# Reading a Binding Site Through Seventeen Mutants

The target is a sterol-binding protein from Alphaproteobacteria, possibly shown here as a single domain. The binder is an antibody Fv with a heavy chain (HC) and a light chain (LC), each numbered sequentially from its first residue. All structures here are modelled, and every verdict on binding comes from a computed estimate of the interface, never from a measurement.

Target sequence: MSDVEDRLRDVLPRLNRLGAVVRFDLGGDGCWVVDARSPHPTLTEGESDDEVDAACTIRLSADNLIKLMDGKMDPMLGYTLGKLKVTGSMGVAMKLVGAIG

Starting binder: VH: QVQLLESGGKLVKPGGSLRLSCAASGFTFGESLMIWIRQAPGKGLEWISYISSRRGVTIYADSLMGRFTISRDNAKNSLYLQMNSLRTEDTAVYYCARQDFDIDFETGHIEIRSHWGQGTLVTVSS VL: DIVMTQSPLSLPVTPGEPASISCRSSQSPVDEDDVILLEWYLQKPGQSPQLLIYLISKRYSGVPDRFSGSGSGTDFTLKISRVEAEDAGVYYCMQLDDGSLTFGGGTKVEIK

Folding the sequences together gives this model.
Amino acid sequence: MSDVEDRLRDVLPRLNRLGAVVRFDLGGDGCWVVDARSPHPTLTEGESDDEVDAACTIRLSADNLIKLMDGKMDPMLGYTLGKLKVTGSMGVAMKLVGAIG
Amino acid sequence: QVQLLESGGKLVKPGGSLRLSCAASGFTFGESLMIWIRQAPGKGLEWISYISSRRGVTIYADSLMGRFTISRDNAKNSLYLQMNSLRTEDTAVYYCARQDFDIDFETGHIEIRSHWGQGTLVTVSS
Amino acid sequence: DIVMTQSPLSLPVTPGEPASISCRSSQSPVDEDDVILLEWYLQKPGQSPQLLIYLISKRYSGVPDRFSGSGSGTDFTLKISRVEAEDAGVYYCMQLDDGSLTFGGGTKVEIK
């Protein structure tokens, strides 16, 4: 498994109250879908398209996602610097990054 | 109302150690990026360190050479600076500051909230 | 760390006249989409610094509209359209990123 996949699985339990589906677009490092509509979130490797019914898509580098999950990037500073980009629900996105960061 | 109150500044001999505190109120301390800045007499502002919210990842100015340690205690709403191996050039007013990045979830617009304490004087002299 | 270079170091200004302060960053943006967190502070005599401008050009709450910020890349400018006596003090630029926070050396504005 990739390092980013392992790390996402480690933080999944923190998303037990998210109540939404969120897609991560890591560019050339792939796409991942977190289904956190239930208290038992799941992670699947997804395609980079809009057919996934996600509340938002968070676009960032794999390295920056790892920094967020390691607590090495303040999420609000990271967004402010343009290190992550959001399409769809900003509220869901910020709730997610606050939970994993 | 937001308040940041630094304390612990005093006269210390070269080679000594000192711990500064910053007591915070009027905001959610654990969600703020917290910063130490100093200003030597008659000189400009010099960044020392900041500590991220939540997990408390620390970033330091290169010039400090590992002599200073920033930490936070979110339960006590307090920020700390441990200073070791003090030198006369460490004589300065030490400021505590906060910076928050507020995102308007409807527009994506970012506003900053910034607050500084009044500073505490550290004097390093024989 | 980023190095921020300000000019001039000292700026005497007649009340009611404009003032312009320059700041240059040693760090170029890597990507055109990179956001530059560039701030301007004023430290009035005997006071803590206060934020004037953030994100290059946004005025902080309560800051008069005679203050404006501009710039891109590595070059940034603070302008005061009509200087008032209360504007005296030392002005600092500052850049914040996820690896550093750096102040410029300061520009002392004196009202003559």

The site combines an oily patch with charged surroundings. Target residues Leu77, Tyr79, Thr80, Leu81, Met90 and Met94 offer mostly nonpolar surface, while Asp74 and several lysines supply charge. At the start, HC Phe101, Ile103, Phe105 and Ile110 in CDR-H3 cover much of the patch. LC Val35, Leu37 and Leu96 add to it, and HC Ser53 in CDR-H2 hydrogen-bonds to Asp74.

Each mutant is compared with the parent sequence, meaning the best design so far.

## 1. HC p.Phe101Val / LC p.Asp34Pro

Q: Gain, loss or no change from HC p.Phe101Val / LC p.Asp34Pro?

A: Loss, by prediction. In the parent sequence, HC Phe101 (CDR-H3) lies against target Leu77 and Thr80, while LC Asp34 (CDR-L1) only grazes Leu81. The mutant's model is too uncertain to show new contacts. Valine is smaller and has no ring, so it probably covers less of the oily patch, but the two replacements are not separated. The parent sequence stays.

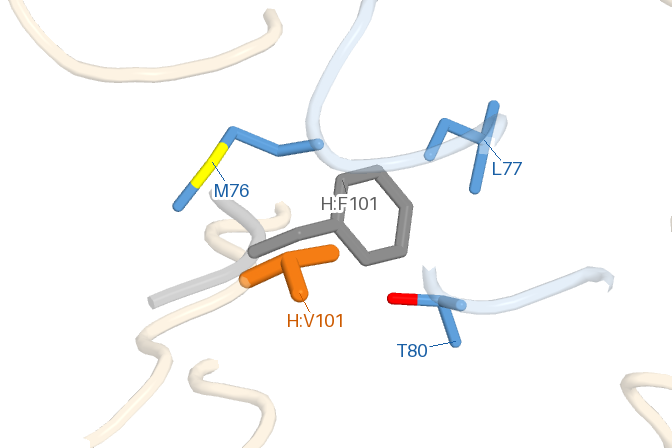
HC p.Phe101Val beside target Met76, Leu77 and Thr80, with the old side chain gray, the new one orange and the target blue. In every panel, a dashed line is a polar contact in that particular model; only those that persist from model to model count as bonds in the text.

## 2. HC p.Ile110Thr / LC p.Leu96Tyr

Q: True or false: HC p.Ile110Thr / LC p.Leu96Tyr would boost the binder's affinity for the target.

A: False; predicted affinity drops sharply. HC Ile110 (CDR-H3) sits on target Tyr79 and Thr80, and LC Leu96 (CDR-L3) on Leu77. No reliable placement exists for either new residue. Both replacements bring a hydroxyl group to a largely nonpolar area, which may be part of the problem. The parent sequence stays.

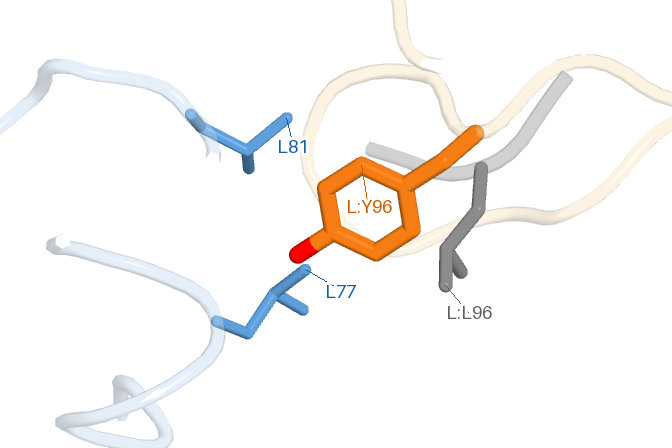
LC p.Leu96Tyr near target Leu77 and Leu81, with the variant laid onto the earlier design's pose.

## 3. HC p.Ser53Ile / LC p.Val35Tyr

Q: I wonder if you could help me understand the effect of HC p.Ser53Ile / LC p.Val35Tyr on how well the binder recognises the target.

A: Recognition is predicted to suffer. HC Ser53 (CDR-H2) hydrogen-bonds to target Asp74; Ile53 merely leans against it. LC Tyr35 (CDR-L1) keeps the backbone-to-backbone hydrogen bond with Leu81 but loses Val35's contact with Thr80. An oily isoleucine seems a poor partner for a charged aspartate, though tyrosine may share the blame. The parent sequence stays.

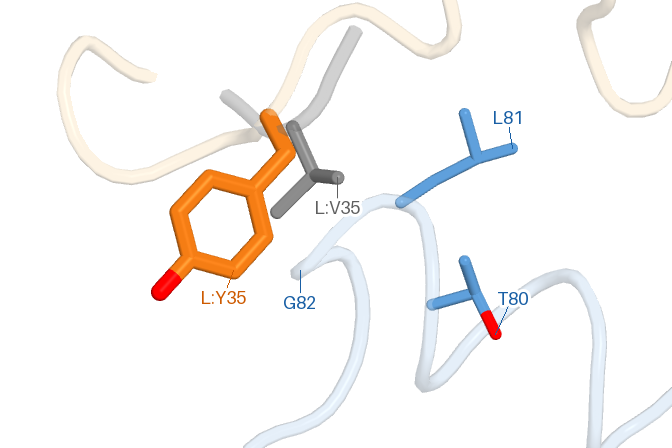
LC p.Val35Tyr beside target Thr80, Leu81 and Gly82.

## 4. HC p.Phe101Tyr / HC p.Phe105Leu

Q: We would like to know, if possible, whether the HC p.Phe101Tyr / HC p.Phe105Leu variant should be considered a downgrade from the parent sequence.

A: Yes, a predicted downgrade. Both positions are in CDR-H3. Tyr101 keeps target Thr80 but gives up Leu77. Leu105 keeps Met90 but loses the contacts Phe105 made with Gly91 and Met94. The likely cost is reduced nonpolar contact, with no way to divide it between the two. The parent sequence stays.

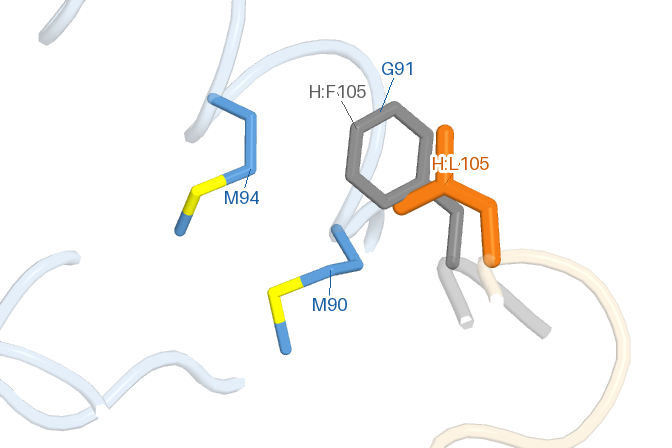
HC p.Phe105Leu facing target Met90, Gly91 and Met94.

## 5. HC p.Arg54Ile / LC p.Val35Ile

Q: Gain, loss or no change from HC p.Arg54Ile / LC p.Val35Ile?

A: No change of note is predicted. HC Arg54 (CDR-H2) has no steady contact with the target, whereas Ile54 touches Pro75 and Met76 and hydrogen-bonds to Asp74 through its own backbone. LC Ile35 keeps the backbone pairing with Leu81. Elsewhere, HC Ile103 loses Met76 and HC Phe105 loses Met94, so gains and losses may offset each other. The parent sequence stays.

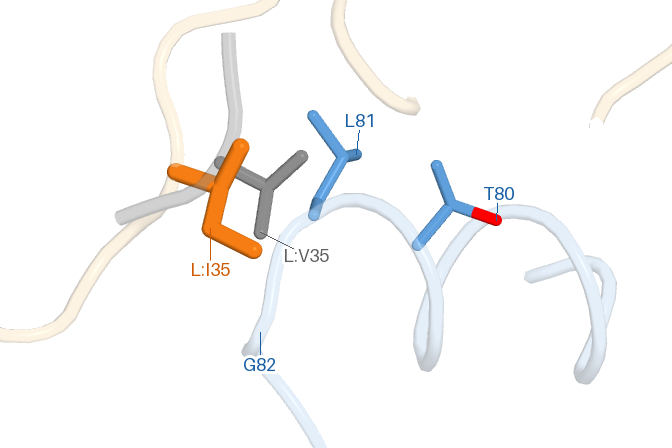
LC p.Val35Ile beside target Thr80, Leu81 and Gly82.

## 6. LC p.Asp34Glu

Q: True or false: LC p.Asp34Glu would boost the binder's affinity for the target.

A: True, predicted affinity goes up. Asp34 (CDR-L1) only grazes target Leu81, while Glu34 settles against Lys83. Glutamate carries the same negative charge on a longer side chain, which plausibly brings it closer to the positive lysine. The hydrogen bond to Asp74 also passes from HC Ser53 to HC Ser52. LC Glu34 is carried forward in the new parent sequence.

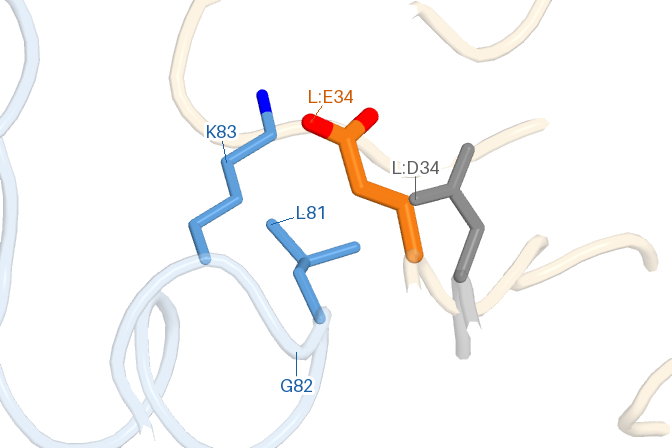
LC p.Asp34Glu near target Leu81, Gly82 and Lys83.

## 7. LC p.Leu96Phe

Q: I wonder if you could help me understand the effect of LC p.Leu96Phe on how well the binder recognises the target.

A: Recognition is predicted to suffer, even though the new residue makes the firmer contact. Leu96 (CDR-L3) lightly touches target Leu77 and Leu81; Phe96 sits squarely on Leu77. Meanwhile HC Tyr50 loses Leu77, HC Ser52 loses its hydrogen bond to Asp74 and HC Ile103 loses Thr80. The bulkier ring may be crowding its neighbours. The parent sequence stays.

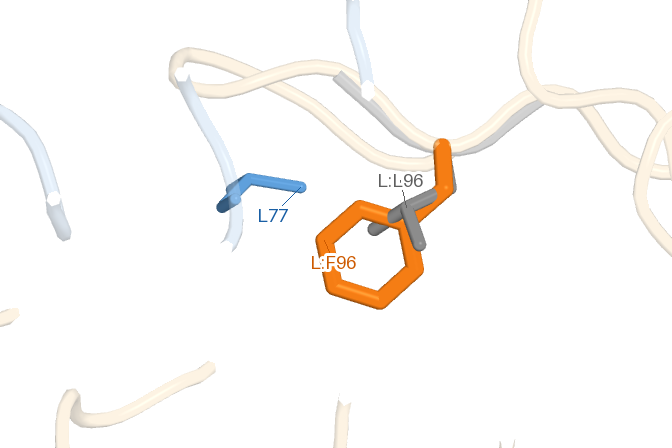
LC p.Leu96Phe against target Leu77.

## 8. HC p.Tyr50Phe

Q: We would like to know, if possible, whether the HC p.Tyr50Phe variant should be considered a downgrade from the parent sequence.

A: Yes, and a large one by prediction. Tyr50 (CDR-H2) rests on target Leu77. Phenylalanine keeps the ring and loses only the hydroxyl, yet the mutant has no trustworthy modelled pose. No hydrogen bond from Tyr50 to the target is seen, so the contacts don't explain the size of the drop. The parent sequence stays.

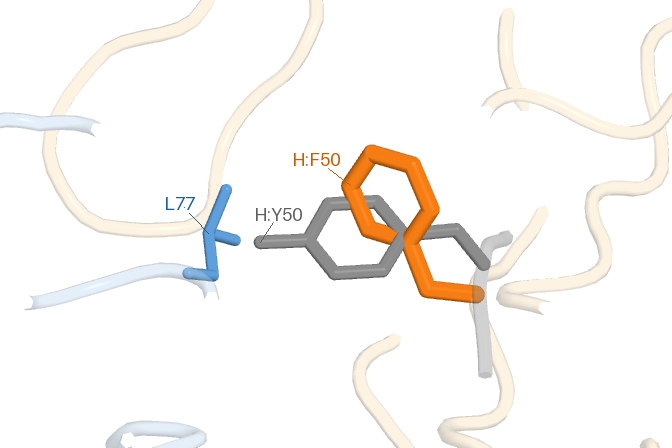
HC p.Tyr50Phe at target Leu77, with the variant laid onto the earlier design's pose.

## 9. HC p.Arg54Val

Q: Gain, loss or no change from HC p.Arg54Val?

A: No meaningful change is predicted. Arg54 (CDR-H2) still lacks a steady target contact. Val54 touches target Pro75 and forms a hydrogen bond to Asp74 from its backbone. These contacts look favorable but bring no clear benefit, perhaps because they sit at the margin of the interface. The parent sequence stays.

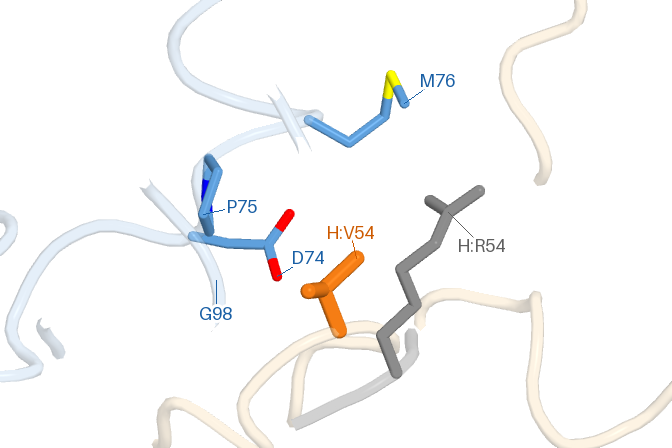
HC p.Arg54Val near target Asp74, Pro75, Met76 and Gly98.

## 10. HC p.Arg55Gln / HC p.Arg113Glu

Q: True or false: HC p.Arg55Gln / HC p.Arg113Glu would boost the binder's affinity for the target.

A: True, predicted affinity goes up. In CDR-H2, the side chain of Arg55 hydrogen-bonds to the backbone of target Gly98; Gln55 keeps that bond and adds contact with Pro75. Residue 113 (CDR-H3) has no steady target contact before or after. Removing positive charge may suit a lysine-rich target, but the credit cannot be divided. Both replacements join the parent sequence.

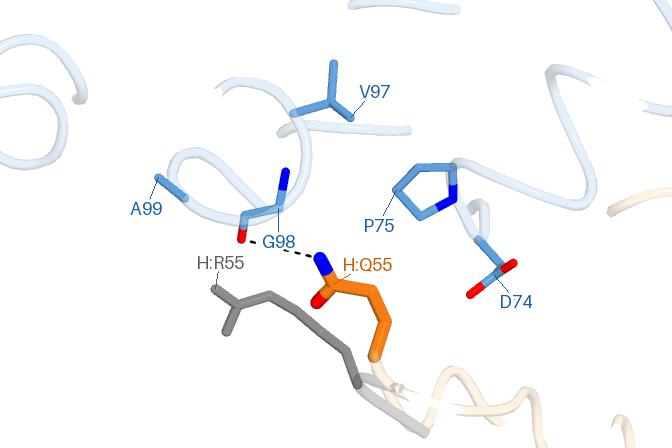
HC p.Arg55Gln beside target Asp74, Pro75, Val97, Gly98 and Ala99.

## 11. HC p.Gln55Phe / HC p.Gly108His

Q: I wonder if you could help me understand the effect of HC p.Gln55Phe / HC p.Gly108His on how well the binder recognises the target.

A: Recognition is predicted to improve. Phe55 gives up the hydrogen bond to target Gly98 but packs against both Gly98 and Pro75. In CDR-H3, Gly108 makes no steady contact, whereas the His108 side chain hydrogen-bonds to the backbone of Tyr79 and Thr80 and touches both residues. Histidine supplies a polar ring where glycine has no side chain, a plausible contribution, though Phe55 arrives with it. Both are carried forward.

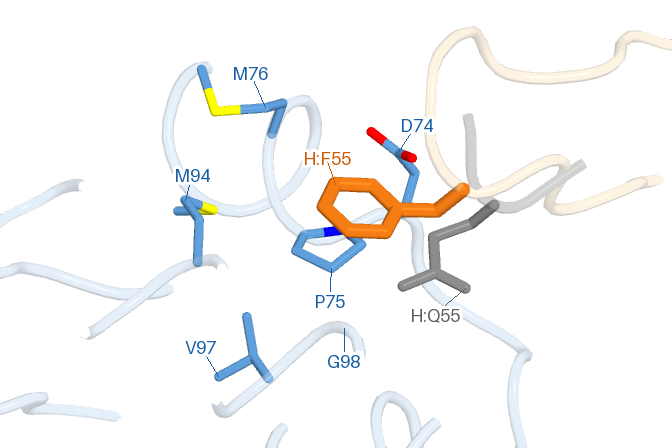
HC p.Gln55Phe near target Asp74, Pro75, Met76, Met94, Val97 and Gly98.

## 12. HC p.Ser52Pro / HC p.Phe55Val

Q: We would like to know, if possible, whether the HC p.Ser52Pro / HC p.Phe55Val variant should be considered a downgrade from the parent sequence.

A: Yes, a predicted downgrade. Both positions are in CDR-H2. Ser52 hydrogen-bonds to target Asp74; Pro52 loses that bond while gaining contact with Leu77. Phe55 covers Pro75 and Gly98, but Val55 only brushes Asp74. Losing polar and aromatic contacts together probably hurts, in unknown proportions. The parent sequence stays.

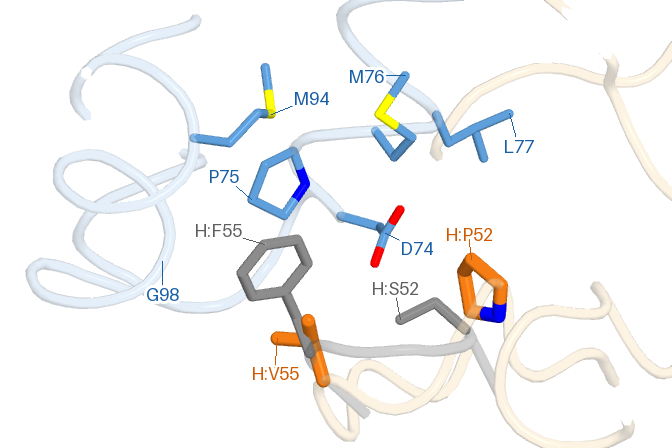
HC p.Ser52Pro / HC p.Phe55Val around target Asp74, Pro75, Met76, Leu77, Met94 and Gly98.

## 13. LC p.Glu34Asp / LC p.Leu37Val

Q: Gain, loss or no change from LC p.Glu34Asp / LC p.Leu37Val?

A: Loss, by prediction. Both positions are in CDR-L1. Glu34 packs against target Lys83, while the shorter Asp34 makes only glancing contact there. Leu37 covers Thr80 and Leu81, but Val37 keeps only Leu81. Shorter side chains probably reach less of the target, though the pair hides each one's share. The parent sequence stays.

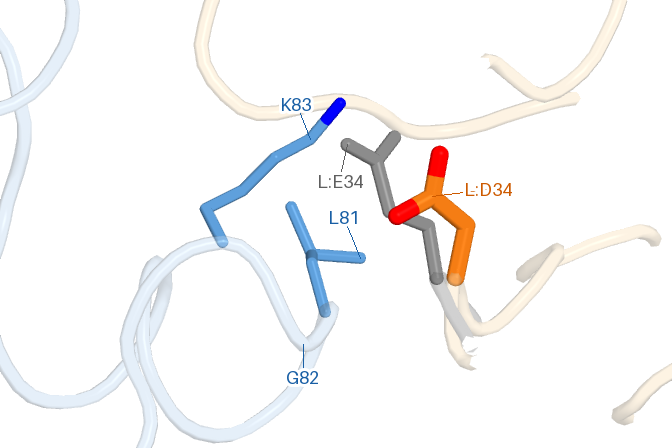
LC p.Glu34Asp beside target Leu81, Gly82 and Lys83.

## 14. LC p.Glu34Gly

Q: True or false: LC p.Glu34Gly would boost the binder's affinity for the target.

A: False; predicted affinity goes down. Gly34 loses the contact with target Lys83 and only skims Thr80, Leu81 and Gly82. Nearby, LC Asp33 loses Lys85 and LC Asp97 loses its salt bridge with Lys83. With no side chain or negative charge at position 34, the lysines are likely less well matched. The parent sequence stays.

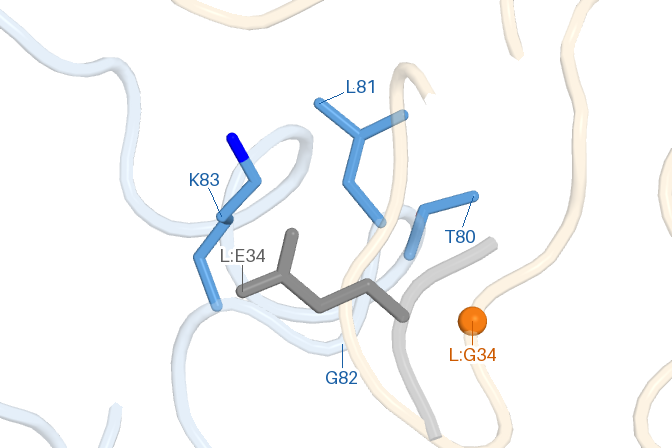
LC p.Glu34Gly near target Thr80, Leu81, Gly82 and Lys83.

## 15. HC p.Ser52His / LC p.Asp98Tyr

Q: I wonder if you could help me understand the effect of HC p.Ser52His / LC p.Asp98Tyr on how well the binder recognises the target.

A: Recognition is predicted to suffer badly. HC His52 keeps the hydrogen bond to target Asp74 and adds contacts with Met76 and Leu77. LC Asp98 (CDR-L3) forms salt bridges with Lys67 and Lys83; Tyr98 touches more residues but has no charge to offer them. That lost charge pairing is a likely cause, although His52 is not cleared. The parent sequence stays.

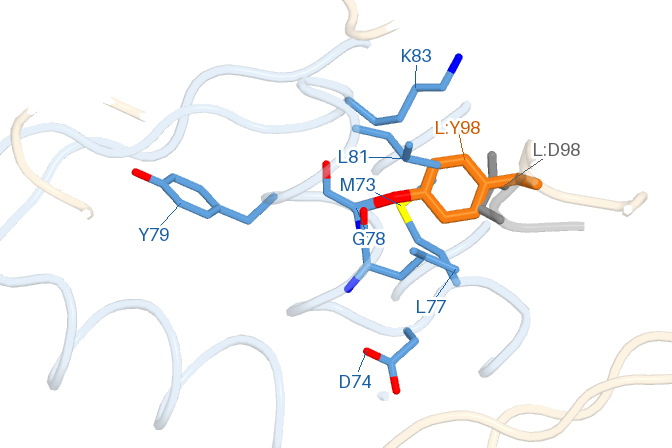
LC p.Asp98Tyr among target Met73, Asp74, Leu77, Gly78, Tyr79, Leu81 and Lys83.

## 16. HC p.Ile103Val

Q: We would like to know, if possible, whether the HC p.Ile103Val variant should be considered a downgrade from the parent sequence.

A: No, essentially a lateral move by prediction. Val103 (CDR-H3) keeps Ile103's contacts with target Tyr79 and Thr80. Both side chains are branched and nonpolar, which probably explains the tolerance. LC Leu37 loses Thr80 and LC Leu96 loses Leu77, without a clear penalty. The parent sequence stays.

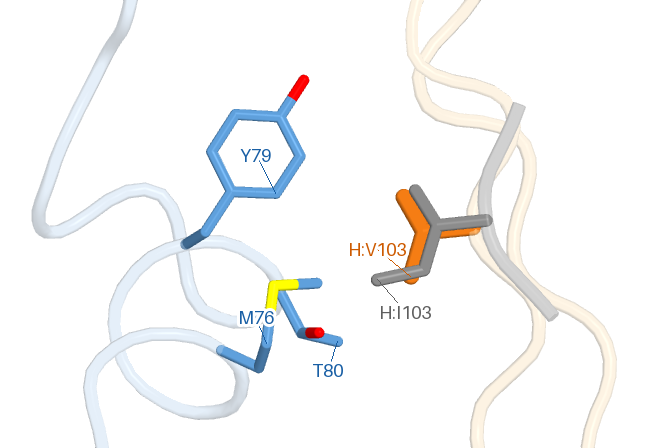
HC p.Ile103Val beside target Met76, Tyr79 and Thr80.

## 17. LC p.Val35Ile

Q: Gain, loss or no change from LC p.Val35Ile?

A: No real change is predicted. Ile35 (CDR-L1) keeps both the backbone-to-backbone hydrogen bond with target Leu81 and the packing against it. The extra carbon adds no new contact, which fits the level result. The parent sequence stays.

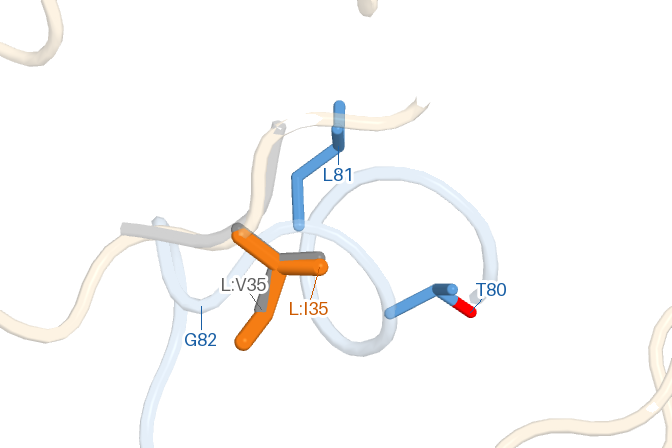
LC p.Val35Ile beside target Thr80, Leu81 and Gly82.

## The final design

The best design overall is the parent sequence left by the eleventh mutant. It carries LC p.Asp34Glu, HC p.Arg55Phe, HC p.Gly108His and HC p.Arg113Glu relative to the start, and its predicted binding is far better.

Final binder: VH: QVQLLESGGKLVKPGGSLRLSCAASGFTFGESLMIWIRQAPGKGLEWISYISSRFGVTIYADSLMGRFTISRDNAKNSLYLQMNSLRTEDTAVYYCARQDFDIDFETHHIEIESHWGQGTLVTVSS VL: DIVMTQSPLSLPVTPGEPASISCRSSQSPVDEDEVILLEWYLQKPGQSPQLLIYLISKRYSGVPDRFSGSGSGTDFTLKISRVEAEDAGVYYCMQLDDGSLTFGGGTKVEIK

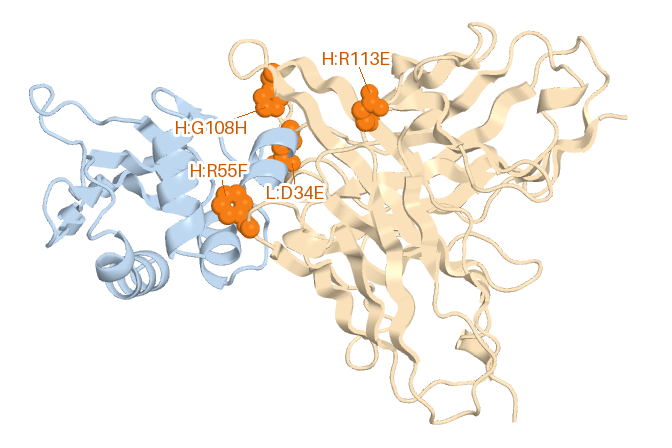
The whole final complex, with the target pale blue, the binder pale orange and the side chains that differ from the start shown as orange spheres.

## What this target wants from a binder

The predictions favor a nonpolar core ringed by well-placed negative charge. In CDR-H3, keep phenylalanine at HC 101 and 105 and isoleucine at HC 110; their replacements all fall in losing pairs, so the individual costs are uncertain. HC 103 accepts isoleucine or valine. Histidine at HC 108 looks useful beside Tyr79 and Thr80, but it is never tested apart from Phe55.

In CDR-H2, keep Tyr50, whose hydroxyl matters for reasons the contacts don't show. Ser52 suits Asp74, though proline and histidine are each tried only alongside another replacement. HC 54 is forgiving. At HC 55, the gains come with glutamine and then phenylalanine, each in a pair.

On the light chain, position 34 has the clearest lesson: glutamate, long and negative, is favored over aspartate and glycine near Lys83. Asp98 also appears valuable for its lysine salt bridges, with the doubt of a paired test. Valine or isoleucine works at LC 35, and leucine is the safer choice at LC 37 and 96.

Avoid oversized rings at LC 96, lost negative charge near the lysines, and trimmed side chains over the oily patch. More contacts alone don't guarantee a better prediction.